Biochemist: The target is a universal stress protein from Actinomycetota, and the binder is a 92-residue minibinder.

Target sequence: MAAQPKNIIVGFDGSQGAQRALHAAAHLIGYGSTLTVVSVDPNGVRTEPDVLAEARAWLLERLVTASYVRRAGDAANELVTVATELGADLLVVGRRSEDGEPAPGSVSAEVVRRAACNVLVVG

Starting binder, our first template: MRREPRLVVEVRRGERPRRIRVTVPDFRRLPGNLYYVLVSIYLEDRPNEITEIAFPILSREGRRVYRYRFRIGDLRRTFEIDVERREVRVRV

The two are predicted to dock like this:
């Protein structure tokens, strides 16, 4: 069924790939959809610039209501965990230029392998 | 100059209050009848897992209260935003 996703999660780390993923996720929002933007800090350090602030500003210009969640730890693990906790229909991730390597262990590859919900990888 | 926004947190009847902290870090009117309301929520025992919800509300004549439902943790929560009274009501 090509139904409109109702509960969309997008991973965002401020990279160009993450920005493309955010843009794609915003285009998928329909009536009754919710969007949650998740960032994962590998060291738990809050540094400048705040990557979620970038996502908030971009979505504000487009009048998109969204939730913003900040986690710490392994990016793929945290994204999959949040998707499960929130009962996501769709998890959206991007390919970073630094993650363009085909090797196992990239965030997008791990998310595709591990998530129980549909995954959209934005290239 | 600007008065602080009012926050009302309602606990559902018959439920135990969770240790939830809610704040309203931003409540602004922008040009064109646009309001920007930012709500921050976290569990006291998980202070590093903050959820922020940004509501960009394009107000319409005759409508003061805007209602939203969002999942916070394991439950969908209802947010009622009164743009004239500058009030955020959250049912937890």
């Amino acid at each position: 069924m090509a139904a409109q996703p109702k509960n969309i999660i997008v991973g965002f780390d401020g990279s160009q790939g993450a920005q493309r993923a955010l843009h794609a996720a915003a285009h998928l929002i329909g009536y009754g959809s919710t969007l949650t933007v998740v960032s994962v800090d590998p060291n738990g350090v809050r540094t400048e610039p705040d990557v979620l602030a970038e996502a908030r500003a971009w979505l504000l210009e487009r009048l998109v209501t969204a939730s913003y969640v900040r986690r710490a730890g392994d990016a793929a693990n945290e994204l999959v965990t949040v998707a499960t906790e929130l009962g996501a229909d769709l998890l959206v991730v991007g390919r970073r230029s630094e993650d363009g390597e085909p090797a196992p262990g990239s965030v997008s590859a791990e998310v595709v392998r591990r998530a129980a919900c549909n995954v959209l990888v934005v290239g | 100059m600007r008065r602080e926004p009012r926050l009302v947190v309602e606990v559902r009847r018959g439920e135990r209050p969770r240790r939830i902290r809610v704040t309203v870090p931003d409540f602004r009117r922008l040009p064109g009848n646009l309001y920007y309301v930012l709500v921050s929520i976290y569990l006291e025992d998980r202070p590093n897992e903050i959820t922020e919800i940004a509501f960009p509300i394009l107000s319409r004549e005759g409508r003061r209260v805007y209602r939203y439902r969002f999942r916070i943790g394991d439950l969908r929560r209802t947010f009622e935003i009164d743009v004239e009274r500058r009030e955020v009501r959250v049912r937890v």

Structural biologist: Everything I say about structure or binding is computed, inferred from how a model scores the interface, and none of it has been measured.

Biochemist: Start with proline 56 to glutamate, on the binder's fifth strand. Is this variant predicted to bind more strongly than the template?

Structural biologist: No, weaker by prediction, so the template stays. In the template, Pro56 sits against the target's Leu60, Leu63, Val64 and Thr65. With Glu56 the model no longer settles on a reliable placement, so none of those contacts can be counted on. The likely reason is charge: glutamate is a poor match for a mostly greasy patch.

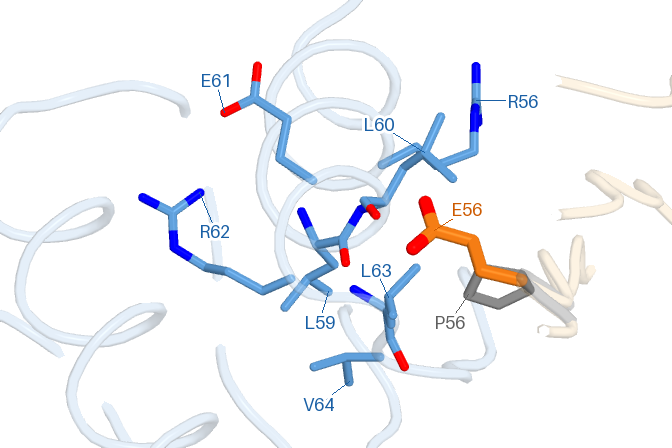
Proline 56 to glutamate, laid onto the earlier design's pose, near target residues Leu60, Leu63 and Val64; the old side chain is gray, the new one orange and the target blue. Here and below, any dashes link polar atoms that lie close in one sampled model; a bond that most other predictions lack is treated as absent in the text.

Biochemist: Next, glutamate 52 to lysine, on the same strand. How do you rate that substitution for predicted binding?

Structural biologist: Harmful, most likely, so it is not carried forward. The template's Glu52 forms a salt bridge with the target's Arg56, and its backbone hydrogen-bonds with the backbone of the target's Tyr68. Neither is reliably modelled in the variant. Lysine puts a positive charge where the target already has one, so repulsion probably replaces attraction.

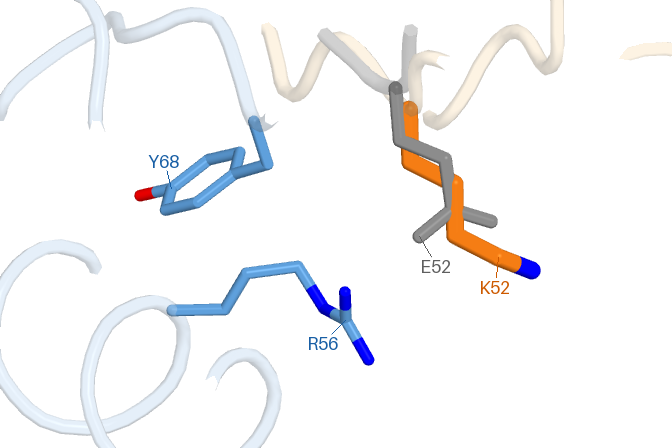
Glutamate 52 to lysine, laid onto the earlier design's pose, with target residues Arg56 and Tyr68.

Biochemist: Same position, same template, but glutamate 52 to glycine. Does that make the binder stick better?

Structural biologist: No, the model expects it to bind worse, and the template is unchanged. Glycine brings no repulsive charge, but it has no side chain to pair with the target's Arg56 either. The backbone pairing with the target's Tyr68 is not dependably kept. Losing the negative charge is probably enough to hurt.

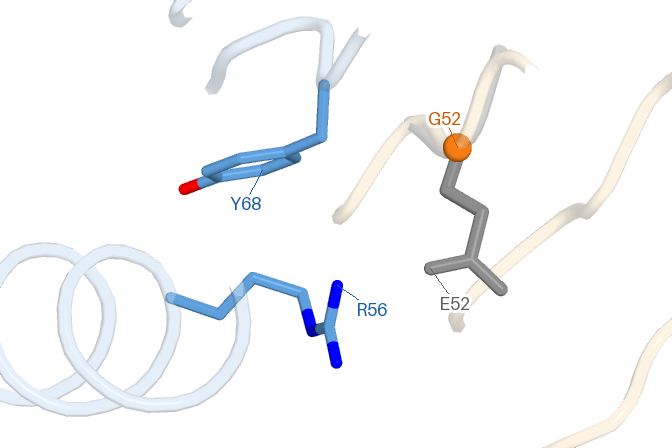
Glutamate 52 to glycine, with target residues Arg56 and Tyr68.

Biochemist: Now a double substitution: glutamate 49 to alanine on strand five, with tyrosine 68 to lysine on strand six. Tighter or looser?

Structural biologist: Looser, according to the model, so both are dropped. In the template, Glu49 lies against the target's Arg71 and forms a salt bridge with it, while the binder's Tyr68 rests on the target's Thr65. Neither contact is confidently seen in the variant. Alanine cannot replace the lost charge pair, which may contribute, but the two substitutions come together and their shares cannot be separated.

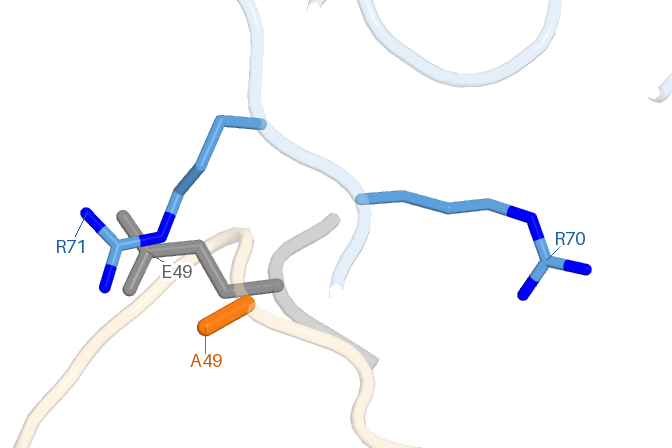
Glutamate 49 to alanine, with target residues Arg70 and Arg71.

Biochemist: Over to strand four: leucine 34 to tryptophan. Should it go into the affinity-maturation round?

Structural biologist: No; it is predicted to undermine binding, and the template stands. Leu34 makes a greasy contact with the target's Leu63. Tryptophan is also largely nonpolar, yet the model finds no dependable contact for it. Size is the plausible problem: the side chain is much bulkier than leucine.

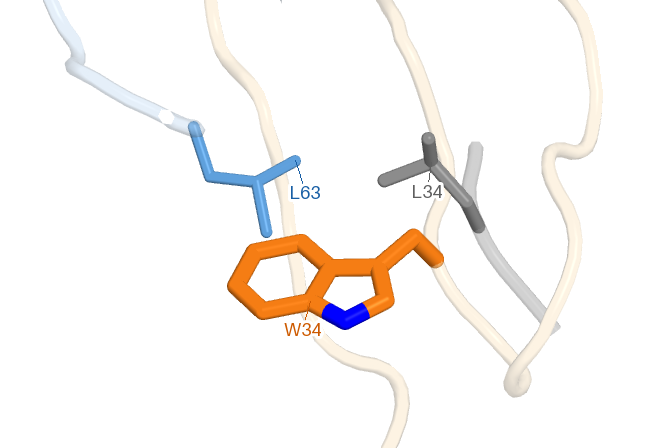
Leucine 34 to tryptophan, with target residue Leu63.

Biochemist: Arginine 77 to valine, on strand seven. Would the complex be more or less stable?

Structural biologist: More stable, by prediction, so Val77 joins the template. Neither the arginine nor the valine holds a steady contact with the target. Elsewhere, the binder's Leu30 and Ala54 both gain contact with the target's Leu60. Why a change away from the interface would bring that about is not something the contacts explain.

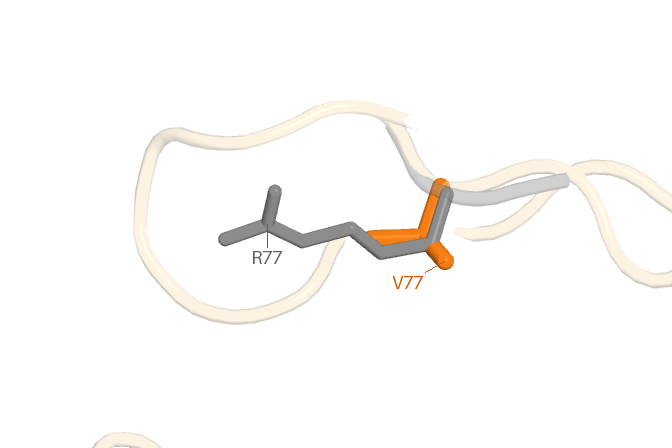
Arginine 77 to valine, with no target residue close enough to be drawn.

Biochemist: With Val77 in place, take proline 56 to tryptophan. Is it a stronger binder than the new template?

Structural biologist: No, much weaker in the model's ranking, so Pro56 remains. The proline's contacts with the target's Leu60, Leu63, Val64 and Thr65 are no longer reliably modelled. Unlike glutamate, tryptophan carries no charge, so here bulk is the likelier culprit.

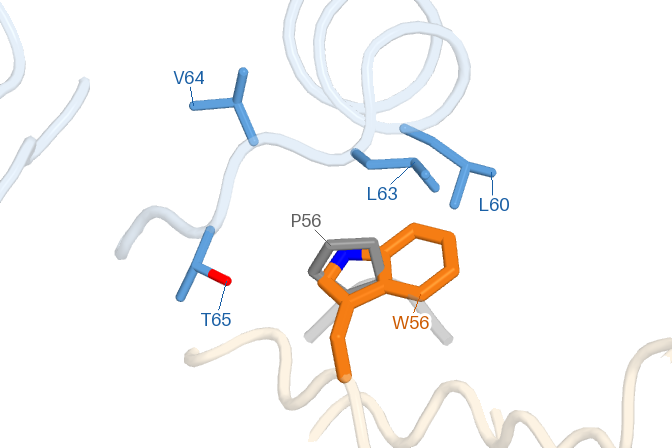
Proline 56 to tryptophan, with target residues Leu60, Leu63, Val64 and Thr65.

Biochemist: Isoleucine 53 to leucine, also on strand five. Your rating?

Structural biologist: Neutral, most likely, so the template keeps Ile53. The isoleucine sits against the target's Ser67; the leucine only grazes Ala66 and Ser67. The binder's Phe70 also loses its contacts with Thr65, Ala66 and Ser67. From those losses alone one might have expected a lower ranking, and the contacts do not show what offsets them. The two side chains are at least alike in size and greasiness.

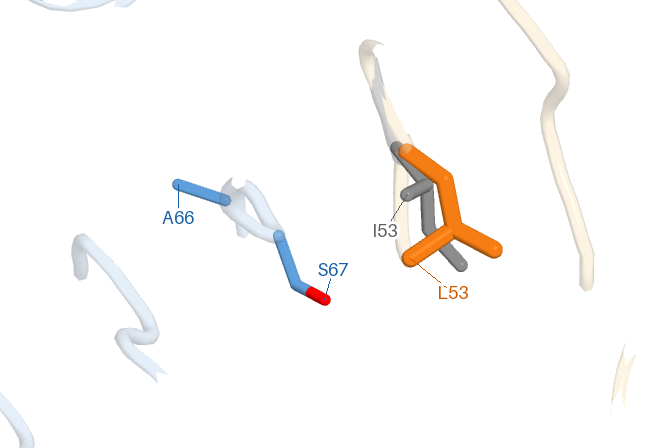
Isoleucine 53 to leucine, with target residues Ala66 and Ser67.

Biochemist: Back to position 34, this time leucine to phenylalanine. Does it improve predicted binding?

Structural biologist: No, predicted binding stays roughly where it was, and Leu34 is retained. In the current template Leu34 lies against the target's Glu61; Phe34 instead meets Leu63. Against that gain, the binder's Leu30 loses Leu60 and its Leu58 loses Leu63. Greasy contacts gained and lost may simply balance.

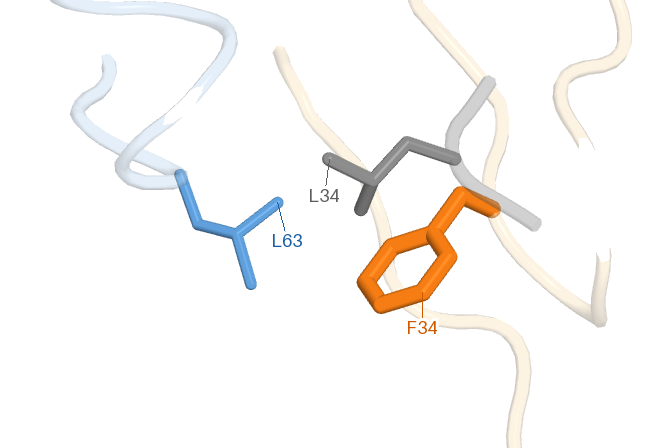
Leucine 34 to phenylalanine, with the old binder laid onto the new pose, near target residue Leu63.

Biochemist: Glutamate 52 to proline. Tighter or looser?

Structural biologist: Much looser, by prediction, so Glu52 stays. The salt bridge to the target's Arg56 and the backbone pairing with the target's Tyr68 both drop out of the reliable contacts. Proline has no charge to offer Arg56, and it commonly disrupts pairing between strands, so it may cost the binder on both counts.

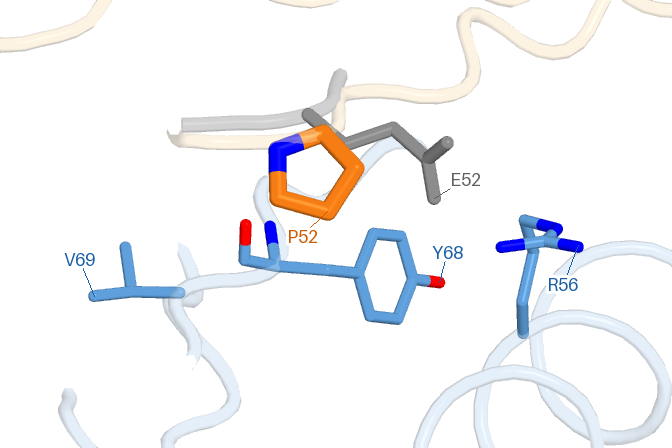
Glutamate 52 to proline, laid onto the earlier design's pose, with target residues Arg56, Tyr68 and Val69.

Biochemist: Isoleucine 53 to glutamate. Is that one for the maturation round?

Structural biologist: No; it is predicted to undermine binding badly, and the template is unchanged. Ile53's contact with the target's Ser67 is not reliably replaced. A likely reason is that glutamate brings a charge to a spot where a nonpolar side chain sits, with no positive partner evident in the contacts.

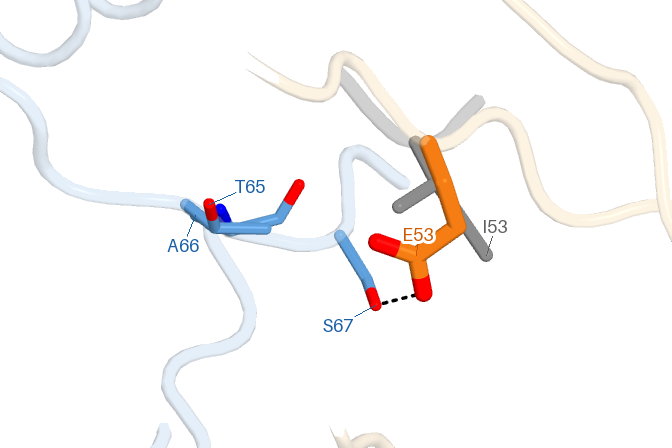
Isoleucine 53 to glutamate, with target residues Thr65, Ala66 and Ser67.

Biochemist: Another pair on strand five: isoleucine 53 to serine with alanine 54 to tryptophan. More or less stable?

Structural biologist: Much less stable, the model predicts, so neither is kept. Besides Ile53's contact with Ser67, the template has Ala54 against the target's Arg56 and Leu60, with its backbone paired to that of Ala66. None of this is confidently retained. A small polar residue replaces a greasy one while a very large one replaces alanine; either could hurt, and this variant cannot say which does.

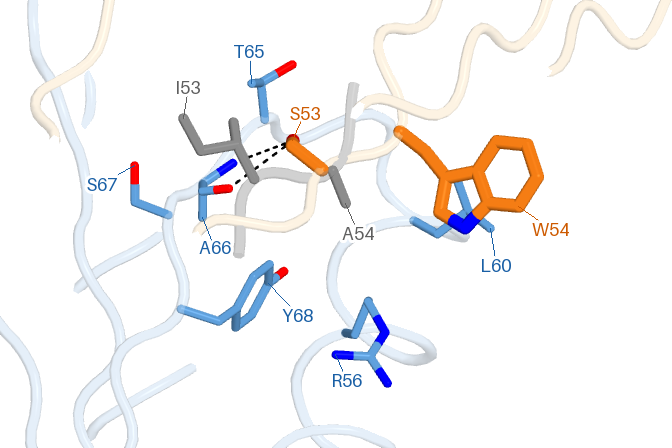
Isoleucine 53 to serine and alanine 54 to tryptophan, with target residues including Arg56, Leu60, Ala66 and Ser67.

Biochemist: Proline 56 to valine, then. Is this variant a stronger binder than the template?

Structural biologist: Yes, far stronger by prediction, and Val56 enters the template. It keeps the contacts with the target's Leu60, Leu63 and Val64, and its backbone now hydrogen-bonds to Thr65. The binder's Asn48 also gains contact and backbone pairing with Ala72. There are costs: Ala54 loses Arg56 and Leu60, Phe55 loses Thr65, and the binder's Arg46 comes near the like-charged Arg71. Valine probably suits the site because it stays compact and nonpolar while freeing the backbone from proline's limits on hydrogen bonding.

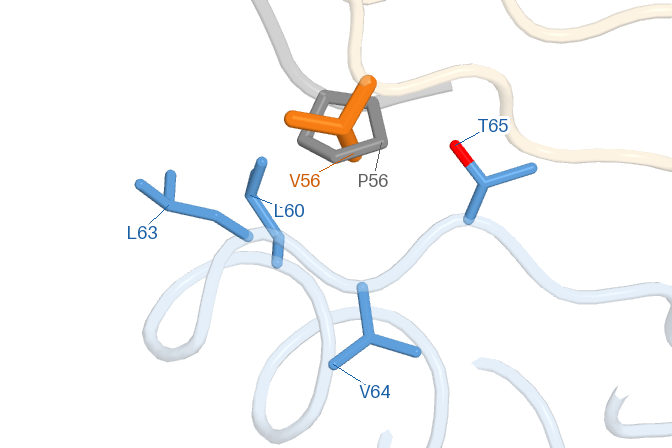
Proline 56 to valine, with target residues Leu60, Leu63, Val64 and Thr65.

Biochemist: On that Val56 template, aspartate 26 to glutamate on strand three, with arginine 69 to threonine on strand six. How do you rate the pair?

Structural biologist: Beneficial, most likely, in the model's ranking, so both are carried forward. No steady target contact is modelled at either position, before or after. Aspartate to glutamate keeps the negative charge, whereas arginine to threonine removes a positive one. The contacts do not explain the gain, nor does the variant show which substitution matters.

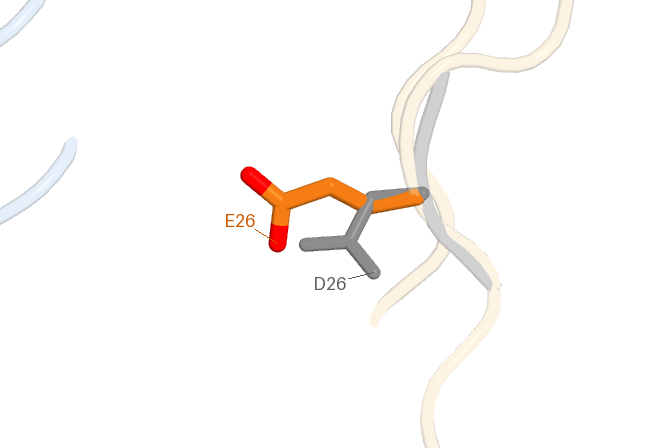
Aspartate 26 to glutamate, with no target residue close enough to be drawn.

Biochemist: Aspartate 74 to leucine, in a binder loop. Does it help the binder stick?

Structural biologist: No, it is predicted to make binding worse, and Asp74 stays. The aspartate has no steady target contact, while Leu74 gains one, against the target's Glu85. An added contact is not automatically a good one: a greasy side chain beside a charged one is a poor match, which may be why the ranking falls.

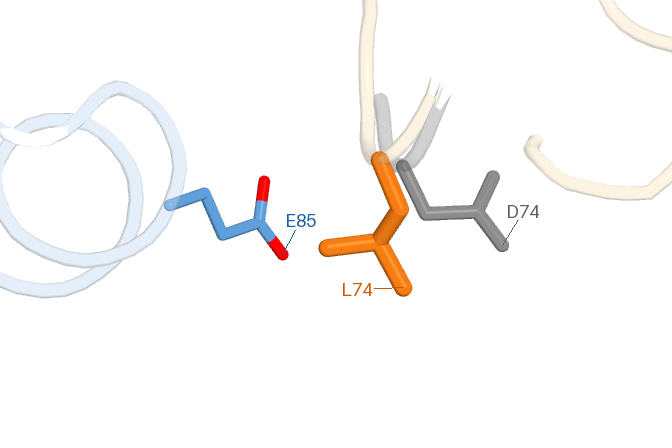
Aspartate 74 to leucine, with target residue Glu85.

Biochemist: Leucine 34 to isoleucine together with phenylalanine 70 to arginine, on strands four and six. Tighter or looser?

Structural biologist: Neither, really, as far as the model can tell, so the template keeps Leu34 and Phe70. Ile34 holds the same contact with the target's Leu63. Phe70 rests on Ser67, whereas Arg70 makes only marginal contact with Thr34, Thr65 and Ser67, and the binder's Ile53 loses Ser67. Isoleucine closely resembles leucine, so an unchanged contact there is unsurprising, but the pair does not reveal each substitution's own effect.

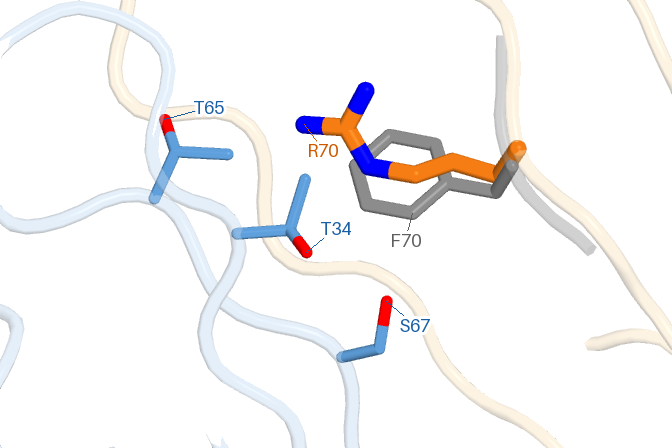
Phenylalanine 70 to arginine, with target residues Thr34, Thr65 and Ser67.

Biochemist: Which design is the overall best, then?

Structural biologist: The template as it now stands, with valine at 77 and 56, glutamate at 26 and threonine at 69. It is predicted to bind far better than the starting design.

Final binder: MRREPRLVVEVRRGERPRRIRVTVPEFRRLPGNLYYVLVSIYLEDRPNEITEIAFVILSREGRRVYRYTFRIGDLRVTFEIDVERREVRVRV

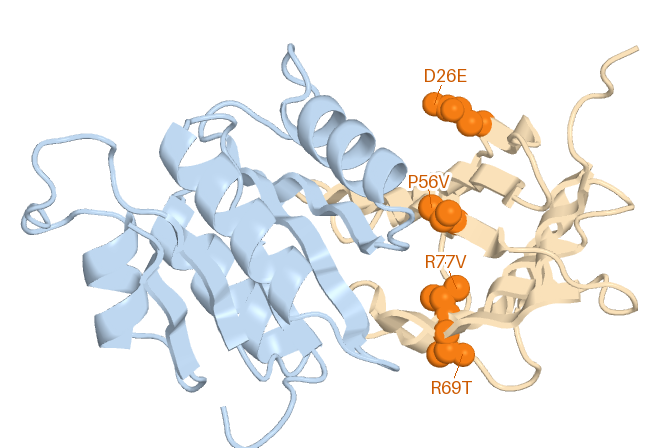
The whole final complex, target pale blue and binder pale orange, with the side chains that differ from the start as orange spheres.

Biochemist: So what does this target want from a binder?

Structural biologist: The predictions favor a fifth strand that, with Asn48 just before it, pairs its backbone with the target's stretch from Ala66 to Ala72, and side chains matched to what each one faces.

At position 56, facing Leu60, Leu63 and Val64, they favor a compact, nonpolar residue: valine over proline, and neither glutamate nor tryptophan. At 52, keep glutamate for Arg56; lysine, glycine and proline all rank worse. At 53, isoleucine and leucine rank alike, while glutamate is strongly disfavored. Serine fails there too, but only alongside tryptophan at 54, so that lesson is less certain.

Position 34 wants a greasy side chain near Leu63. Leucine and phenylalanine rank alike, isoleucine appears tolerated in its pair, and tryptophan is disfavored. Glu49 pairs with Arg71 and looks worth keeping, though its loss is tested only together with that of the binder's Tyr68. The binder's Arg71, whose side chain hydrogen-bonds to the backbone of Leu86, is untested. At 70, arginine in place of phenylalanine shows no clear cost, again only in a pair.

Avoid putting leucine at 74, beside Glu85. And don't ignore positions that touch nothing: valine at 77 is favored, as is the pair at 26 and 69, for reasons the contacts leave open.